# Minibinder substitutions against phosphopantetheine adenylyltransferase

The target is phosphopantetheine adenylyltransferase from Legionella pneumophila.

Target sequence: MQMVINEMKQKAIYPGTFDPVTNGHIDIITRASTIFPELIVAVASNKNKRPYLSWETRISLLEESVGHLTGVRVVGFDNLLIDFVLEQSAGIILRGLRAVSDFEYEFQLAGMNRKLSKKVETLFLTPAEHLMYISSTLVREIAALNGDISQFVPPNVVRELKKRQNEI

Starting binder sequence: SSEERVKELKEAIRNLNDITLGDDTDKEEIKKLVEKAKKKIEVLKKAFKKEGIAPDSEEYILLELLELLVEIVEEKLAQ

Predicted starting complex, target first:
């Protein structure tokens, strides 16, 4: 029991839609990889909201961007988050807090997840200050206007979104 | 059945929880999911009262969590 619980707290799940992944996400993943021996970047299918990029594309862009980091894996999921976390034998849900994030909102969600399982804790990281205002929504909006997103996302995301625009 | 209701409740929770994982601002799609969840909550609350479903049952706990999640998402929408 105690050894299993301790091992669960060595593994963190960083869930999100990553539609697309941004430099803010990369910063959090990079910093989390130095804290947790195992980090799963968990990509939600989000099929009820018609994502901008396919599930497979979002996973692939993440693997290319963070797959080099020791202990980091990218995994897709389409079930209830807490069930996925327990299936992975993880004890930590990691969330990012950005300038555009609603802290009270994230606090309430953490409380809900703890009510669903007492084995799982929610932890928060903030990105570097210059990255706090970057969101996937902002990136999508700039890209839709043919703006330059190169400062906000990894280079492979720049290429992918340019390819998407050329497929009109 | 109890198993069917658990499955339906988990699916409803998952649909709203997926919203919380993104930074999507499409409020109309979110409102539709919230309204669907509220209708399900209303139907199940009546059924649970009629059938005397225990407050410590999995069904009841999941229903309360869905209610909480709806409130959380609605507060976000009002901003």
């Amino acid at each position: 029991m105690q050894m299993v619980i301790n091992e669960m707290k060595q593994k963190a799940i960083y869930p999100g839609t990553f539609d697309p992944v941004t430099n803010g996400h990369i910063d959090i993943i990079t910093r989390a990889s130095t804290i947790f021996p195992e980090l799963i970047v968990a990509v939600a299918s989000n099929k009820n909201k018609r994502p901008y990029l396919s599930w497979e594309t979002r996973i692939s862009l993440l693997e290319e961007s963070v797959g080099h980091l020791t202990g980091v894996r990218v995994v897709g999921f389409d079930n209830l988050l807490i069930d996925f976390v327990l299936e992975q034998s993880a004890g930590i849900i990691l969330r990012g807090l950005r300038a555009v994030s609603d802290f009270e909102y994230e606090f309430q969600l953490a409380g809900m997840n703890r009510k669903l399982s007492k084995k799982v804790e929610t932890l928060f990281l903030t990105p570097a200050e210059h990255l706090m205002y970057i969101s996937s929504t902002l990136v999508r909006e700039i890209a839709a206007l043919n703006g330059d997103i190169s400062q906000f996302v990894p280079p492979n995301v720049v290429r992918e979104l340019k390819k998407r625009q050329n497929e009109i | 059945s109890s198993e069917e209701r658990v499955k339906e409740l988990k699916e409803a929770i998952r649909n709203l929880n997926d919203i919380t994982l993104g930074d999507d601002t499409d409020k109309e799609e979110i409102k539709k999911l919230v309204e669907k969840a509220k209708k399900k909550i209303e139907v199940l609350k009546k059924a649970f009262k009629k059938e005397g479903i225990a407050p410590d049952s999995e069904e009841y706990i999941l229903l309360e969590l869905l209610e909480l999640l709806v409130e959380i998402v609605e507060e976000k929408l009002a901003q």

All structures, and all calls on whether a substitution strengthens, weakens or maintains binding, are computed rather than measured.

Step 1. D23->S with V73->P leaves predicted affinity about level with the template, the best design so far and here the starting binder. In a binder loop, D23 forms a salt bridge with target R98 and hydrogen bonds with S136 and T137, whereas serine only grazes T137. In helix 3, V73 brushes target Y105, and proline has no lasting contact. New contacts from binder R14 and D18 may offset the losses. The template stays.

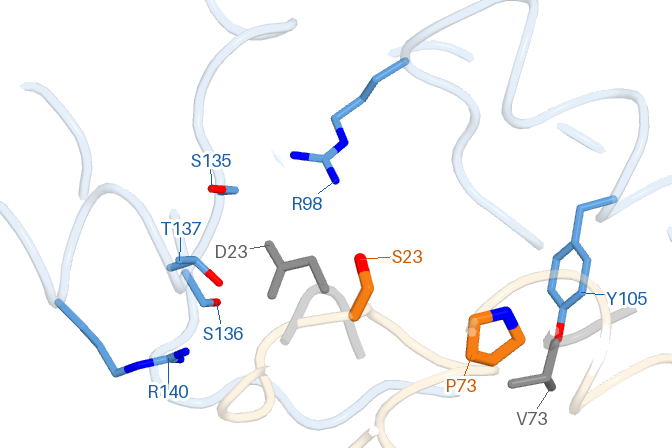
D23->S and V73->P near target R98, Y105, S136 and T137, with old side chains gray, new ones orange and target residues blue. These views use one predicted model apiece and draw its polar contacts as dashes; only those that persist from model to model count as bonds in the text.

Step 2. With Q79->N, binding holds about steady, per the model. The binder's last residue gives up its hydrogen bond to target D102, perhaps because asparagine is one carbon shorter. That bond seems dispensable, and the template is unchanged.

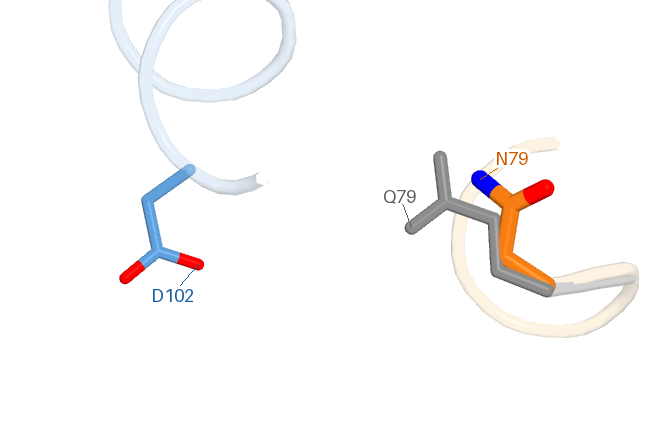
Q79->N beside target D102.

Step 3. K10->R with D24->K appears neutral in the prediction. In helix 1, arginine keeps the salt bridge to target D83 and adds packing on L80. In the loop, the charge reversal trades a salt bridge with target K49 for hydrogen bonds from the binder backbone to target T137 and R140, while binder T20 loses its contacts. Gains and losses may cancel, and neither substitution is kept.

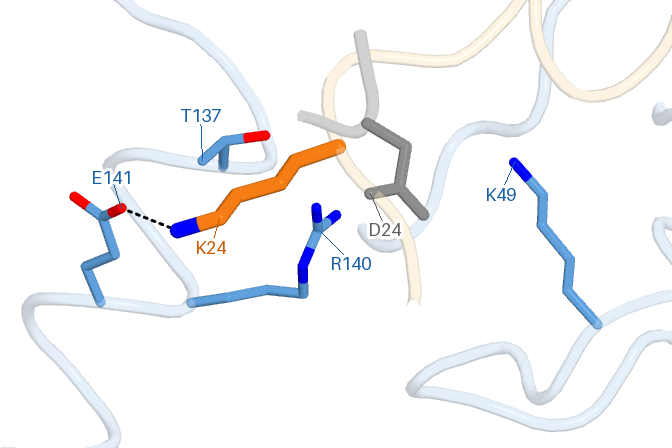
D24->K with target K49, T137, R140 and E141.

Step 4. E29->Q, on inspection, scarcely moves predicted binding. In helix 2, glutamate only skims target K49 and R50. Glutamine rests against K49 and hydrogen bonds to the backbone of target N48, but these contacts seem insufficient alone. The template keeps E29.

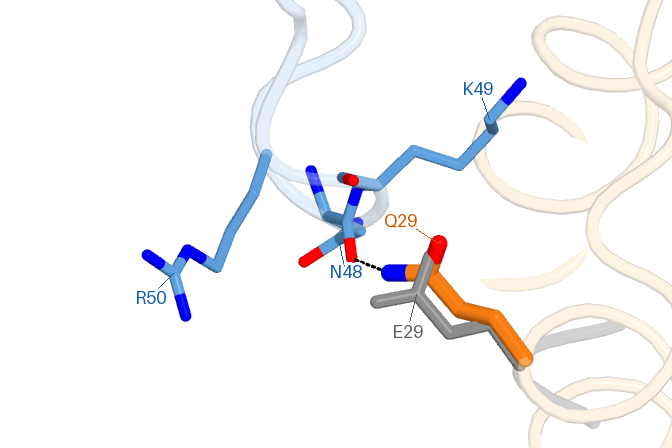
E29->Q with target N48, K49 and R50.

Step 5. K10->R with K76->Y renders the design a weaker binder, as modelled. Position 10 still pairs with target D83, and position 76 in helix 3 still lies against target Y105, so the contacts do not explain the drop. Arginine is tolerated in step 3, which casts suspicion on the tyrosine, though neither substitution is tested alone. Both are discarded.

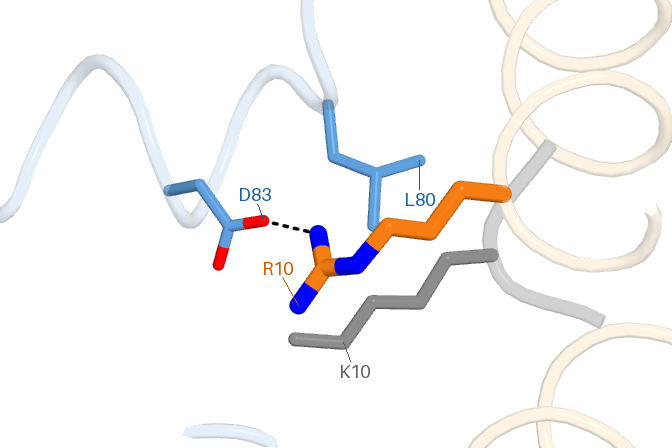
K10->R with target L80 and D83.

Step 6. For I13->H with E29->K, predicted affinity is roughly flat. In helix 1, I13 packs against target L80, which the more polar histidine hardly reaches. Lysine at 29 gains a hydrogen bond to the backbone of target K49. Either the effects balance or both are small, and the template stands.

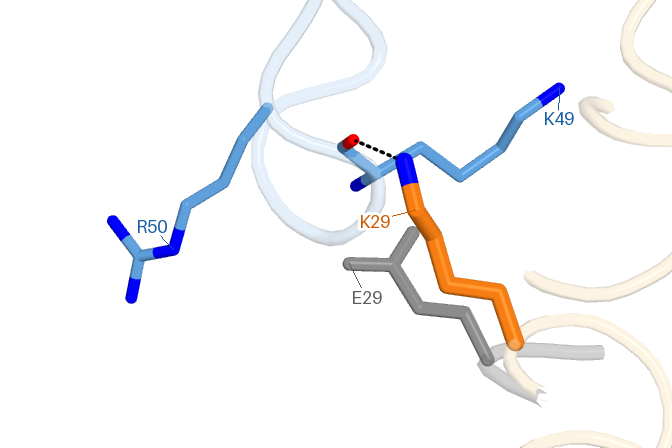
E29->K with target K49 and R50.

Step 7. With K10->L, binding drops sharply, per the model. Leucine has no charge to replace the lysine's salt bridge to target D83, a plausible cause. The binder can no longer be placed reliably on the target, so its new contacts are unknown. K10 stays.

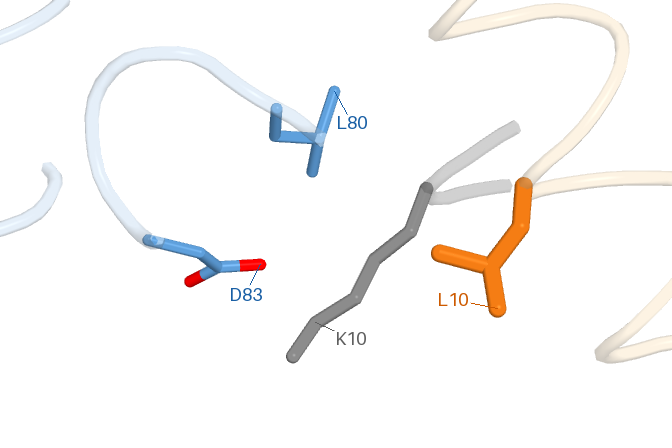
K10->L with target L80 and D83.

Step 8. K10->H appears to compromise predicted binding severely, and again no trustworthy binding arrangement emerges. Histidine is shorter than lysine and mostly uncharged at neutral pH. Together with the leucine and arginine variants, this suggests that target D83 needs a long, positive partner and that polarity alone is inadequate. The substitution is dropped.

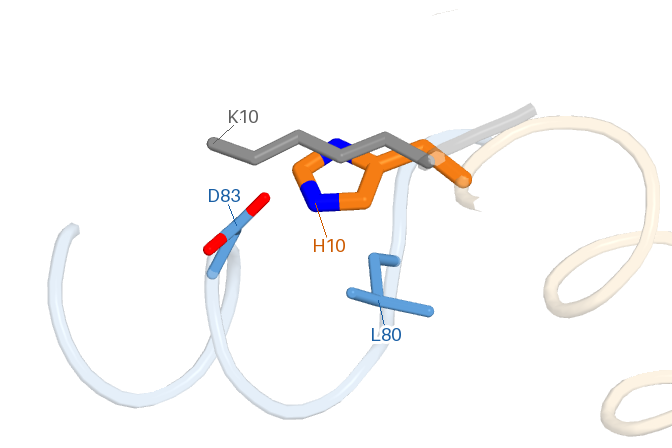
K10->H with target L80 and D83.

Step 9. L62->V with I72->V turns out to impair computed binding. Both sit in helix 3, where position 62 has no persistent target contact before or after. I72 touches target Y105, Q108 and L109, and the smaller valine loses L109. Poorer filling of this patch is a likely cause, although an effect of L62->V on the binder's fold cannot be excluded. Neither is retained.

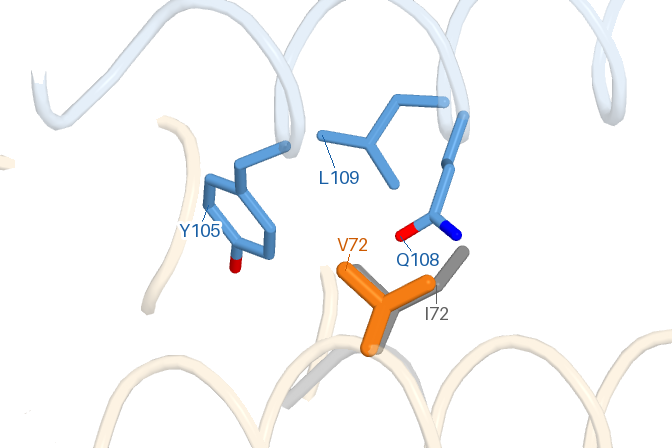
I72->V with target Y105, Q108 and L109.

Step 10. E29->Y with Q79->R makes the design a stronger predicted binder. Where glutamate hardly meets the target, tyrosine hydrogen bonds to the N48 backbone and packs against N48 and K49. Glutamine makes the same bond without benefit in step 4, so the ring's broader packing may matter. Arginine at 79 loses the bond to target D102 and finds no stable partner here. Elsewhere, binder D26 pairs with target R50 and binder I61 reaches target K115 and L116, while binder T20 and L65 lose some packing. Credit cannot be divided between the substitutions, and both enter the template.

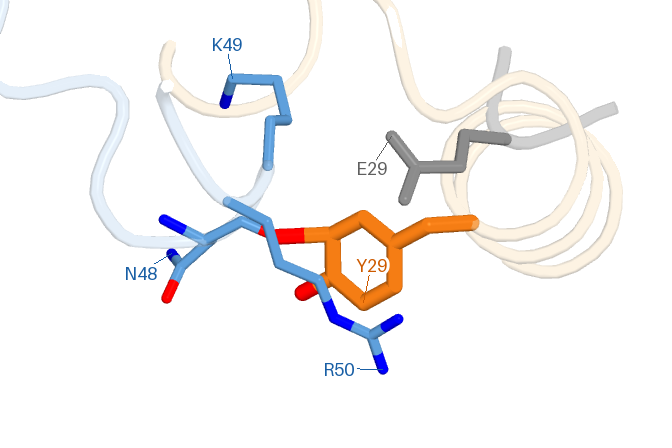
E29->Y with target N48, K49 and R50.

Step 11. For L65->A, predicted affinity goes up. In the current template this helix 3 leucine touches only target M112, whereas alanine touches both M112 and L116. Binder E64 gains packing on target K115, and binder T20 regains target Y105 and L109. Against that, binder D26 loses its salt bridge, and I61 and L62 lose target L116. The smaller side chain may let the helix settle more snugly. A65 joins the template.

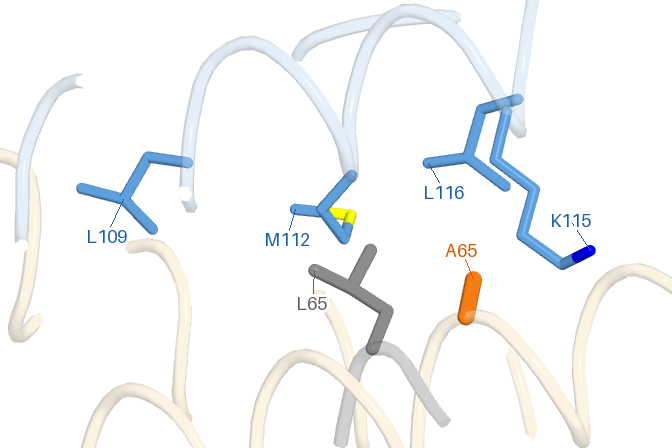
L65->A with target L109, M112, K115 and L116.

Step 12. With L68->E and L69->M, modelled binding stays about the same. In helix 3, position 68 exchanges hydrophobic contact with target M112 for a salt bridge to K115. The flexible methionine at 69 keeps target M112 and also reaches L109. The new contacts may merely repay the lost one, and both leucines remain.

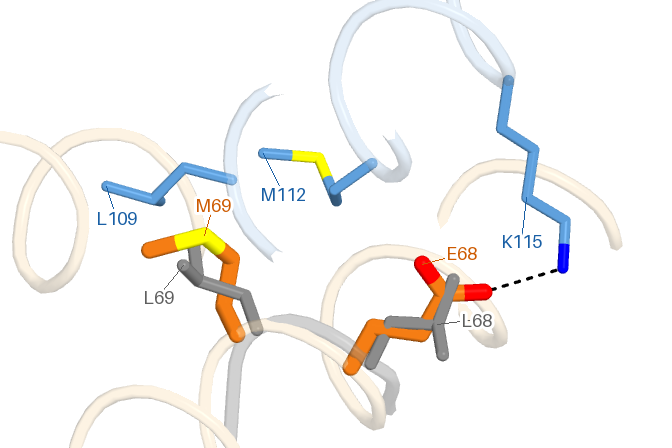
L68->E and L69->M with target L109, M112 and K115.

Step 13. E64->Q looks neutral for computed binding. In helix 3, the salt bridge to target K115 becomes a hydrogen bond, and packing against that lysine persists. An uncharged polar partner seems to serve about as well. The template keeps E64.

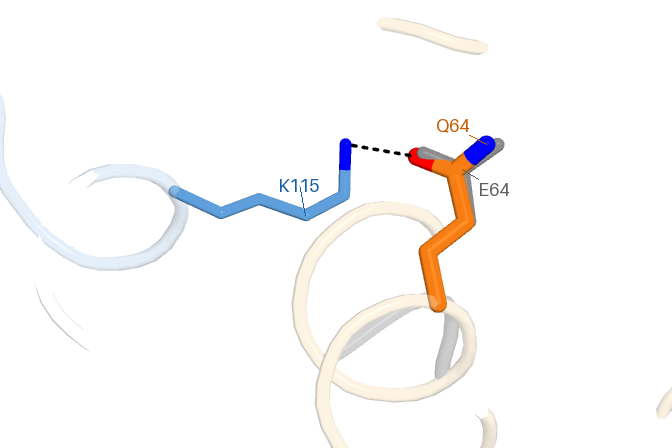
E64->Q beside target K115.

Step 14. E64->I with R79->F proves to weaken predicted binding. Isoleucine still leans on target K115 but cannot pair with its charge. Binder R79, which in this template forms a salt bridge with target E104, gives way to a phenylalanine with no settled contact. Both substitutions remove a partner for a charged target residue, and either could account for the decline. Neither is adopted.

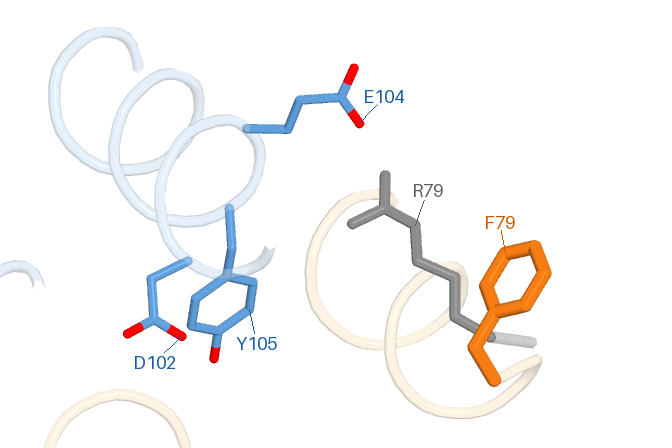
R79->F with target D102, E104 and Y105.

Step 15. N17->E with D18->V makes the binder grip more tightly in the prediction. In helix 1, N17 only brushes target L80, L81 and M112, while the longer glutamate packs against L81 and hydrogen bonds to its backbone. Valine at 18 preserves the aspartate's contact with target N46. Binder R14 also gains hydrogen bonds to target S45 and the N79 backbone, plus packing on D78. Better anchoring of helix 1 may explain the gain, though neither substitution is isolated. Both are carried forward.

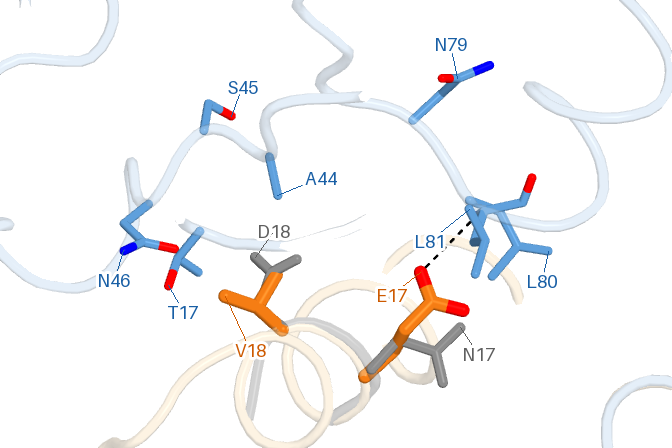
N17->E and D18->V with target S45, N46, N79, L80 and L81.

The best design is the template after step 15, carrying N17->E, D18->V, E29->Y, L65->A and Q79->R. It is predicted to bind far better than the start, with a confidently modelled interface.

Final binder sequence: SSEERVKELKEAIRNLEVITLGDDTDKEYIKKLVEKAKKKIEVLKKAFKKEGIAPDSEEYILLEALELLVEIVEEKLAR

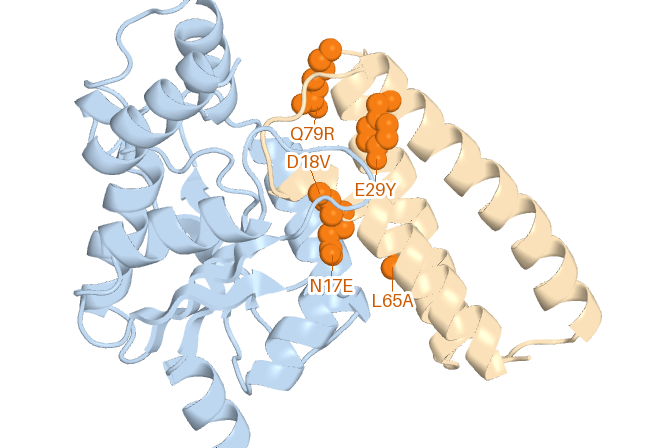
The final complex, with the target pale blue, the binder pale orange and side chains that differ from the start as orange spheres.

The predictions most clearly favor a long, positive side chain at binder position 10, facing target D83. Further along helix 1, they favor E17 and V18 together, with E17 and R14 hydrogen bonding to the target backbone. Binder Y29, against target N48 and K49, is favored jointly with R79, which ends up paired with target D102 and E104. On helix 3, the preferred pattern is a small alanine at 65 against target L116, probably a full-sized hydrophobic residue at 72 reaching target L109, and possibly a polar partner at 64 for target K115. The predictions argue strongly against leucine or histidine at 10. On the less certain evidence of paired substitutions, they also disfavor valines at 62 and 72, tyrosine at 76, and hydrophobic replacements at 64 and 79.